# Side-chain substitutions in a minibinder against phenylalanyl-tRNA synthetase subunit alpha

Target, from Flavobacteriaceae (possibly a single domain of the subunit): MRKDISIPEVSGVKVAAILENDETLEDKVWTVYLINQNKSDLETVLIVSEGNSETQKTSTLRKKIDILPAQSIAKIEFLQDELLAFENKFKVSYFLNHTLYHKDFIFEANSISEKQATQLQLIDKIGVLAQ

Starting binder, 82 residues: EEPDVDVELREDEDGFYILTKDEIEDLGLKIDKPKNKVSVLFARIKLYDKDDDDYDEFIGYLYILYDEDDDLFYIMVRKVEQ

Backbone model:
Amino acid sequence: MRKDISIPEVSGVKVAAILENDETLEDKVWTVYLINQNKSDLETVLIVSEGNSETQKTSTLRKKIDILPAQSIAKIEFLQDELLAFENKFKVSYFLNHTLYHKDFIFEANSISEKQATQLQLIDKIGVLAQ
Amino acid sequence: EEPDVDVELREDEDGFYILTKDEIEDLGLKIDKPKNKVSVLFARIKLYDKDDDDYDEFIGYLYILYDEDDDLFYIMVRKVEQ
Repeated sequence: MRKDISIPEVSGVKVAAILENDETLEDKVWTVYLINQNKSDLETVLIVSEGNSETQKTSTLRKKIDILPAQSIAKIEFLQDELLAFENKFKVSYFLNHTLYHKDFIFEANSISEKQATQLQLIDKIGVLAQ
Repeated sequence: EEPDVDVELREDEDGFYILTKDEIEDLGLKIDKPKNKVSVLFARIKLYDKDDDDYDEFIGYLYILYDEDDDLFYIMVRKVEQ
């Protein structure tokens, strides 16, 4: 058996669902963002996401980001209203200062709502952080 | 000792390198899953420039990540700059 290999604990990287007004649709839209609060860029970002309920599983979304600059954000996906009742898991891998990091960011079922939204750092917007 | 693997990576239609367990085993890599340990990093493989002369020019690493939810292996390529 190989010696235990652990990936370092993630710090300064968050996933948030942000409620935004869409002027074209005349409606509010939840959008999921990857947030880099580190002072260095994230490199070779891989995001694999899916939603699950007791009876259904969504298609798997996959996204690559070559570089997410320090102190910046990137959109991951638009979150359709049907998915709010699902568990939405965003599995994020990236390199920071040449070290591989990985974390599953989870929105539990029904955790994305205006009632649960709080003021986000780095972004002057209200949203729900994944756990 | 790190294995030497001659790999032809094929991107899918969206530009990702994704392999099944069978494809990983076809490369000669052992799939060893300790019952009490889960590591997303399955393997790190040295990459060399393949040309007619020699395979000695190190160009970077290939990282293979295992996703237990879909039972697939995701590949990240990290080339050495300068």

The site lies mainly on the target's β-strands. It combines nonpolar side chains, including L46, V48, F95 and L100, with the basic residues R62, K64, K89 and K91, and the target's N-terminal segment runs alongside. All structures and binding effects described here are computed, and none has been measured.

Each trial makes substitutions in the working design, the best binder so far, and is compared with it.

## The face around target L46 and F95

In trial 1, F16M lowers predicted affinity. Binder F16 sits in a loop and rests against target L46, R62, K63 and K64. The variant has no reliable pose, but a flexible methionine probably cannot replace the flat ring against leucine and the aliphatic stems of the basic residues.

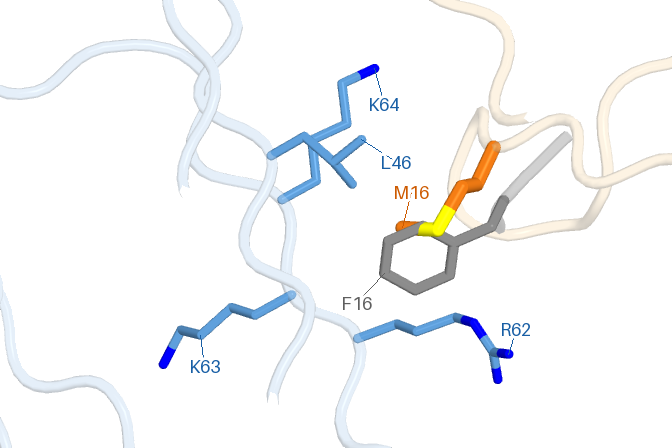
F16M beside target L46, R62, K63 and K64, with the old side chain gray, the new one orange and target residues blue. Here and below, any dashes link polar atoms that lie close in one sampled model; the text goes by what most predictions agree on, which may be fewer bonds.

Trial 2, R78I, makes the modelled interaction much weaker. On binder strand 5, R78 forms a salt bridge with target E43, hydrogen-bonds to T44 and lies against T44 and F95. Isoleucine lacks both the charge and the reach, which may be why the variant cannot be placed with confidence.

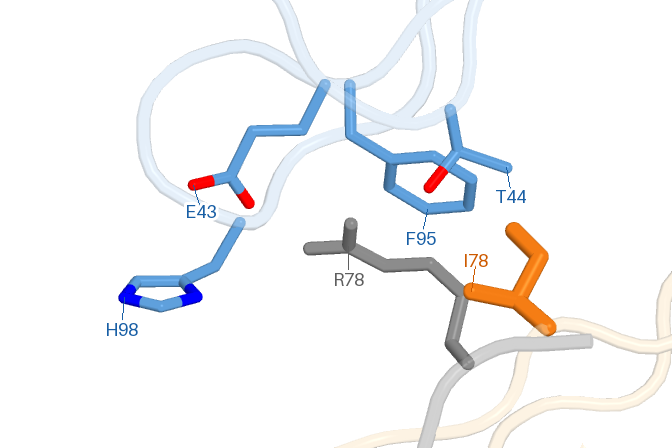
R78I overlaid on the earlier pose, with target E43, T44, F95 and H98.

Predicted affinity is also far lower with Y74S in trial 3. Binder Y74, on the same strand, covers target L46, V48 and R62 and hydrogen-bonds to R62. The variant's pose is uncertain, but serine is presumably too short for either role. The starting binder remains the working design.

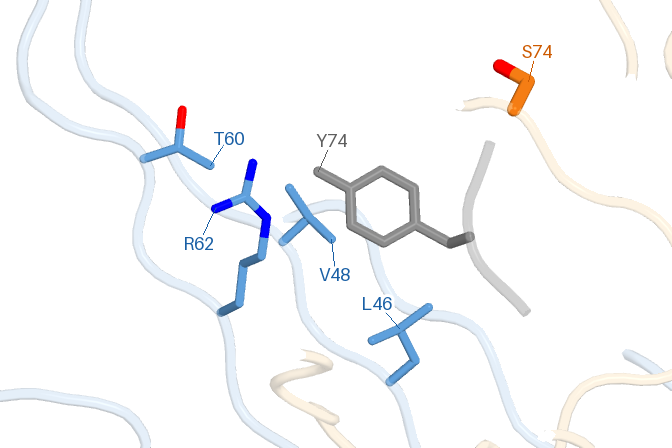
Y74S overlaid on the earlier pose, with target L46, V48, T60 and R62.

## Binder strands 3, 4 and 5

Trial 4, K37R/D67E/V77A, gives a much stronger modelled interaction and becomes the working design. On binder strand 3, K37 had no stable contact, whereas R37 touches target I5 and hydrogen-bonds to S6. On strand 4, E67 keeps the packing and salt bridge with target K91, though it approaches the like-charged D104. Neither valine nor alanine at binder position 77 engages the target.

The pose also shifts. Binder N36 and V38 gain backbone hydrogen bonds with target I7 and I5, and binder D14 meets target R62. Binder V40, L41 and Y74 lose contact with target H102, L100 and L46, respectively. The new strand pairing plausibly explains the gain, but no single substitution can be credited.

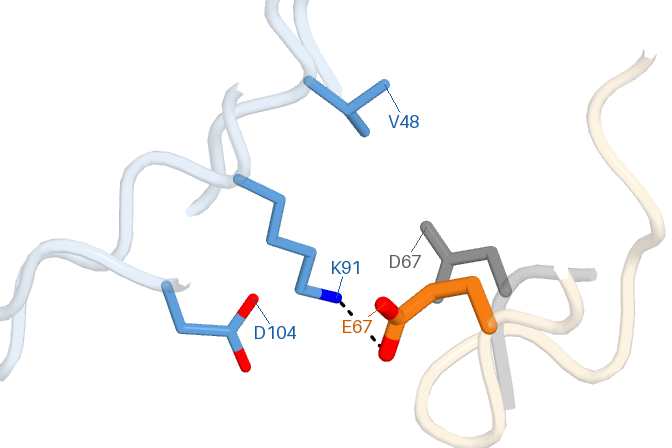
D67E with target V48, K91 and D104.

With D14F/L29V/M76H in trial 5, predicted affinity drops sharply. Binder loop residue D14 had touched target R62, L29 had no stable contact, and M76 on strand 5 lay across target T44, L46, F95 and L100. No dependable pose emerges. A polar histidine may suit that largely nonpolar patch poorly, although the other substitutions could contribute.

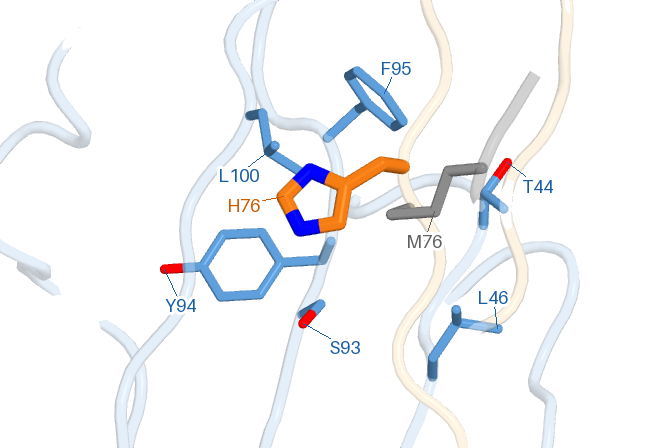
M76H overlaid on the earlier pose, with target T44, L46, S93, Y94, F95 and L100.

Trial 6, the reversion A77V, leaves predicted affinity about the same. Neither residue holds a target contact, and binder E67 no longer lies close to target D104. Alanine is retained, but seems unnecessary for the earlier gain.

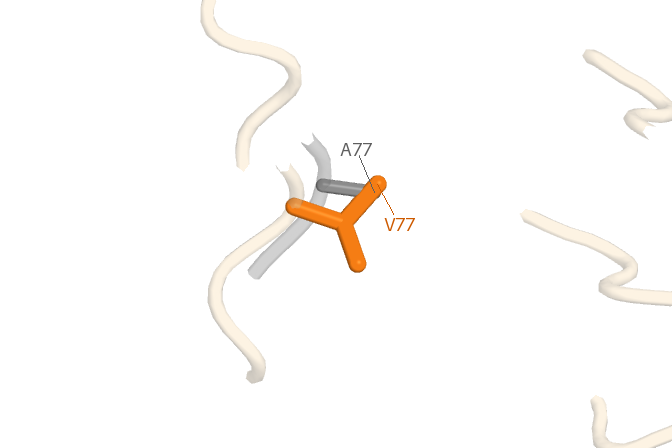
A77V, with no target residue near enough to be drawn.

In trial 7, R78L weakens the modelled interaction greatly. Here binder R78 pairs with target E43, rests on F95 and hydrogen-bonds to H98, while leucine makes no lasting contact. Binder D14, D69 and M76 also lose packing against target R62, K91 and T44, respectively. Together with R78I, this suggests that a shorter, purely nonpolar side chain is inadequate here.

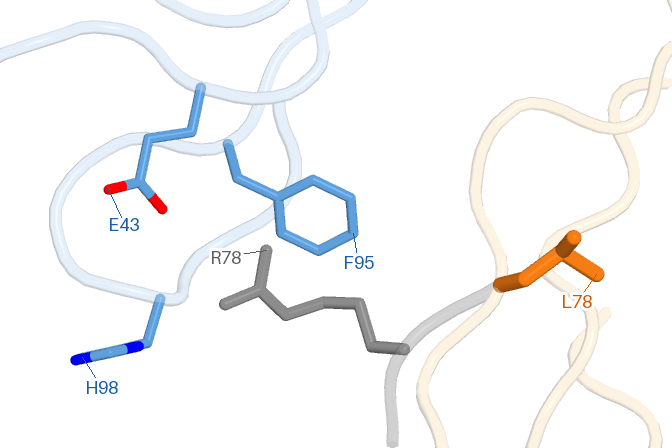
R78L with target E43, F95 and H98.

## Along the target's N-terminal segment

Trial 8, S39V, raises predicted affinity and is carried forward. On binder strand 3, a hydrogen bond from serine to target D4 gives way to packing of valine against target R2. The backbone bond between binder N36 and target I7 is lost as well. Valine's preference for β-strands and its added nonpolar surface may outweigh these losses.

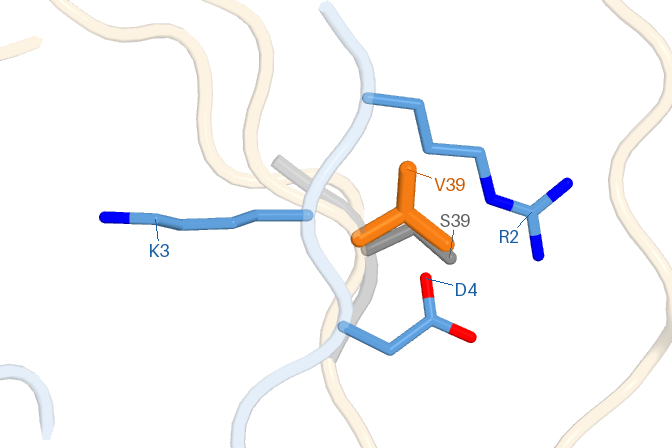
S39V with target R2, K3 and D4.

The modelled interaction is essentially unchanged by K30E/R37K/V38A in trial 9, so the working design stands. Binder loop position 30 loses its backbone hydrogen bond to target R2, and position 37 moves from grazing target I5 and S6 to resting on H102. Binder A38 keeps the backbone bond and packing with target I5 but gives up I7 and L100. New packing by K37, and by binder V40 against target K3, may compensate.

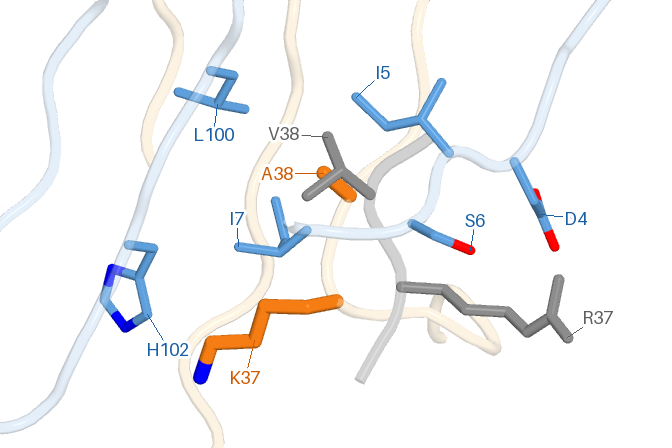
V38A and R37K with target D4, I5, S6, I7, L100 and H102.

Trial 10, D32E/R37G/E81D, lowers predicted affinity. Binder loop position 32 brushes target R2 before and after, G37 skims target I5 and I7 instead of I5 and S6, and loop position 81 loses a faint contact with target H98. These small differences do not explain the result, though glycine might loosen strand 3.

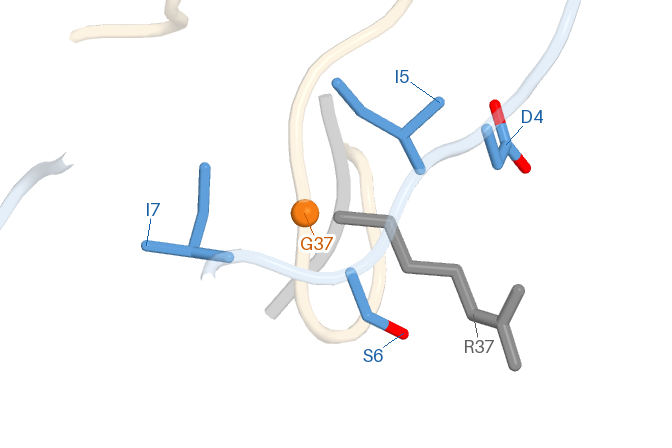
R37G with target D4, I5, S6 and I7.

In trial 11, V38I/V40Q/M76F makes the modelled interaction far weaker. Binder V38 and V40 had formed backbone bonds with target I5 and K3, and both packed against I5. Binder M76 had covered target T44, L46, S93, F95 and L100. The variant lacks a trustworthy pose. All three replacements are larger, so crowding is possible, but their effects cannot be separated.

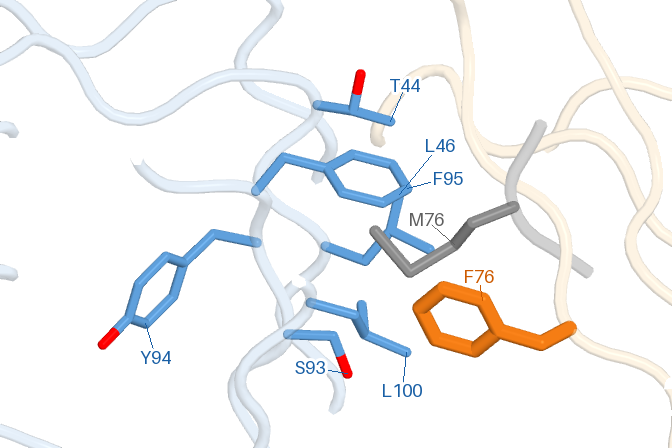
M76F overlaid on the earlier pose, with target T44, L46, S93, Y94, F95 and L100.

## Contacts across the basic and nonpolar patches

Predicted affinity is much lower after E11Y in trial 12. Binder loop residue E11 only grazes target K64, and tyrosine makes no stable contact. Nearby, binder D14 loses target R62, and binder G15 loses its backbone bond to K64. The acid may help hold this loop against the basic patch despite little direct contact.

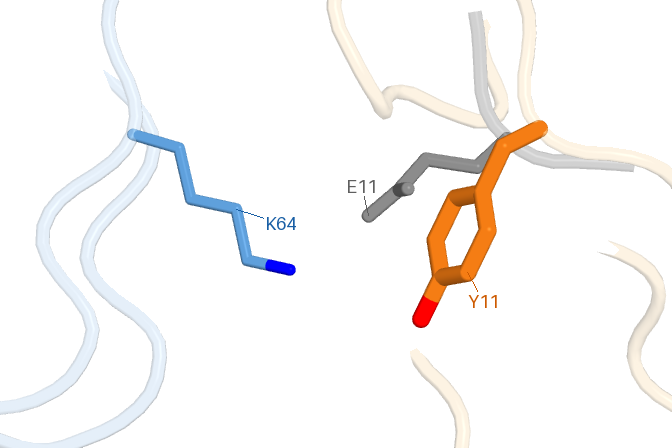
E11Y with target K64.

Trial 13, V38A alone, greatly weakens the modelled interaction. Binder position 38 loses its backbone bond to target I5 and its packing with I5, I7 and L100, while binder D69 stops packing against target K91. Valine probably helps secure the strand pairing. Alanine was tolerated alongside K30E/R37K, however, so its effect appears to depend on the surrounding sequence.

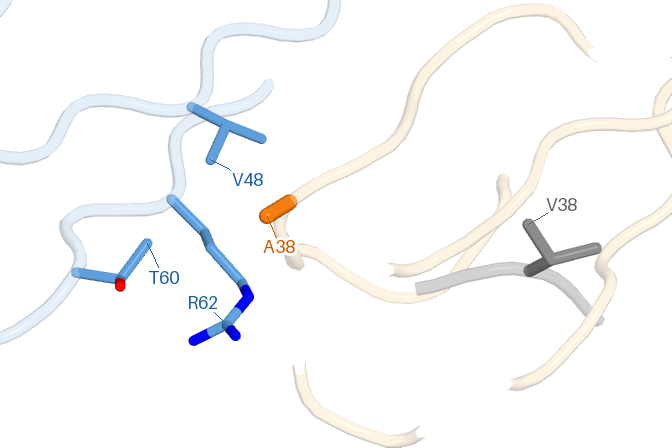
V38A with the old binder overlaid on the new pose, showing target V48, T60 and R62.

Reverting with E67D in trial 14 has no appreciable effect on predicted affinity. Either acid packs and forms a salt bridge with target K91, and aspartate avoids target D104. Binder E11 gains a salt bridge with target K64, while binder D69 loses packing on K91. E67 stays, although its extra length seems unimportant.

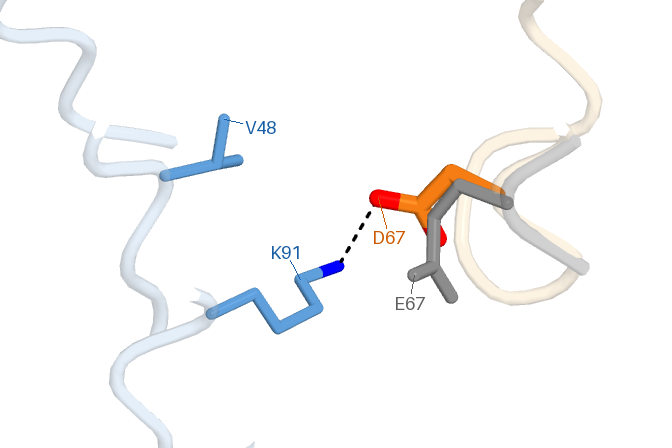
E67D with target V48 and K91.

Trial 15, L27K/K30E/R37K, leaves the modelled interaction about as strong. Binder position 27, in helix 1, has no stable target contact either way. Position 30 loses its backbone bond to target R2, and position 37 its light touch on target I5 and S6. These contacts appear dispensable, and the substitutions are not kept.

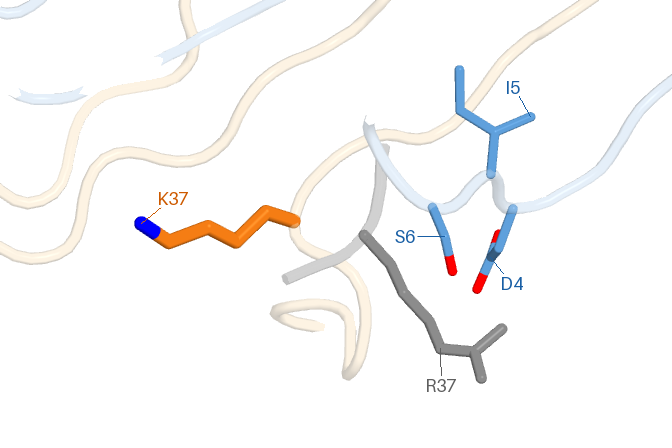
R37K with target D4, I5 and S6.

R37K alone, in trial 16, likewise leaves predicted affinity level. Arginine grazes target I5 and S6, and lysine only I5, so R37 stays with no clear advantage. Each substitution from trial 4 has now been reversed individually with little effect, leaving the source of that gain unresolved.

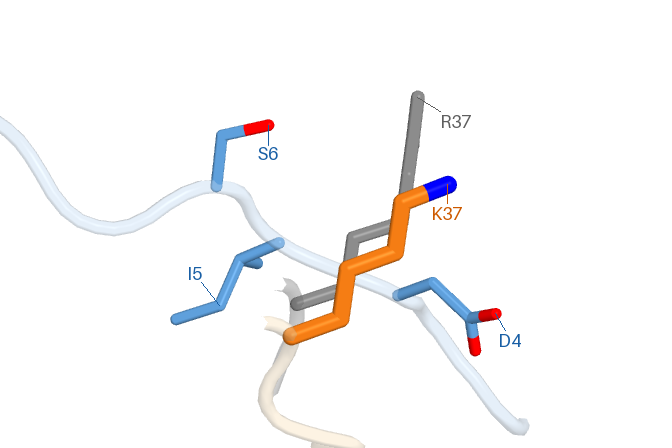
R37K on its own, with target D4, I5 and S6.

In trial 17, I31V makes little difference to the modelled interaction and is not adopted. This binder loop position only brushes target R2 with either side chain, so the missing carbon probably matters little.

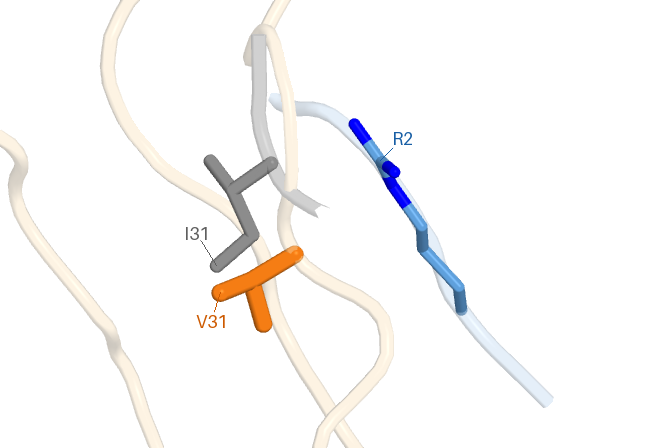
I31V with target R2.

Trial 18, D4Y/Y74R/E81D, gives far lower predicted affinity. Binder loop residue D4 had touched target M1 and hydrogen-bonded to its backbone, whereas tyrosine holds no contact. Binder R74 abandons target V48 and R62 for packing on L46 and a hydrogen bond to S93, and position 81 again loses target H98. Binder E67 and D69 lose packing on target K91 and a salt bridge to K89, respectively. New bonds from binder E11, D69 and R78 to target K64, K57 and H98 do not appear to compensate. Losing the ring at position 74 fits the Y74S result, but is not isolated here.

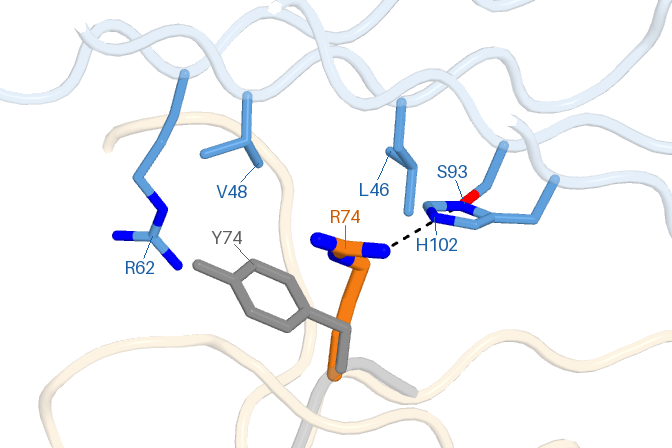
Y74R with target L46, V48, R62, S93 and H102.

## The complete interface

The best design is that of trial 8, carrying K37R/S39V/D67E/V77A. Its interface is modelled with confidence, and its predicted affinity is far higher than that of the starting binder.

Final binder: EEPDVDVELREDEDGFYILTKDEIEDLGLKIDKPKNRVVVLFARIKLYDKDDDDYDEFIGYLYILYEEDDDLFYIMARKVEQ

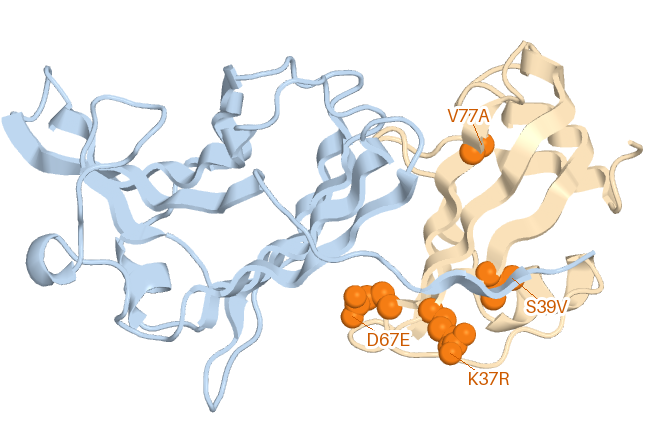
The final complex, with the target pale blue, the binder pale orange and side chains that differ from the start as orange spheres.

The predictions favor aromatic side chains at binder positions 16 and 74, against target V48 and R62, with F16 also covering L46. They favor arginine over branched nonpolar residues at binder position 78, although its polar partners vary and only packing on target F95 persists in the final model. Methionine is the safest choice at binder position 76, over target L46, F95 and L100, though its replacements were tested only in combinations.

Along the target's N-terminal strand, the models favor valines at binder positions 38 to 40, with backbone pairing to target K3 and I5; the evidence for V40 is indirect. Acids suit the basic rim: binder E11 near target K64, and either aspartate or glutamate at position 67 against target K91. Binder D69 and D70 add salt bridges but were not varied.

The changes to avoid, on these predictions, are removing either aromatic ring, making position 78 nonpolar, putting tyrosine at position 11, or trimming V38 to alanine on its own. Binder positions 31, 37 and 77 tolerate the conservative exchanges tried.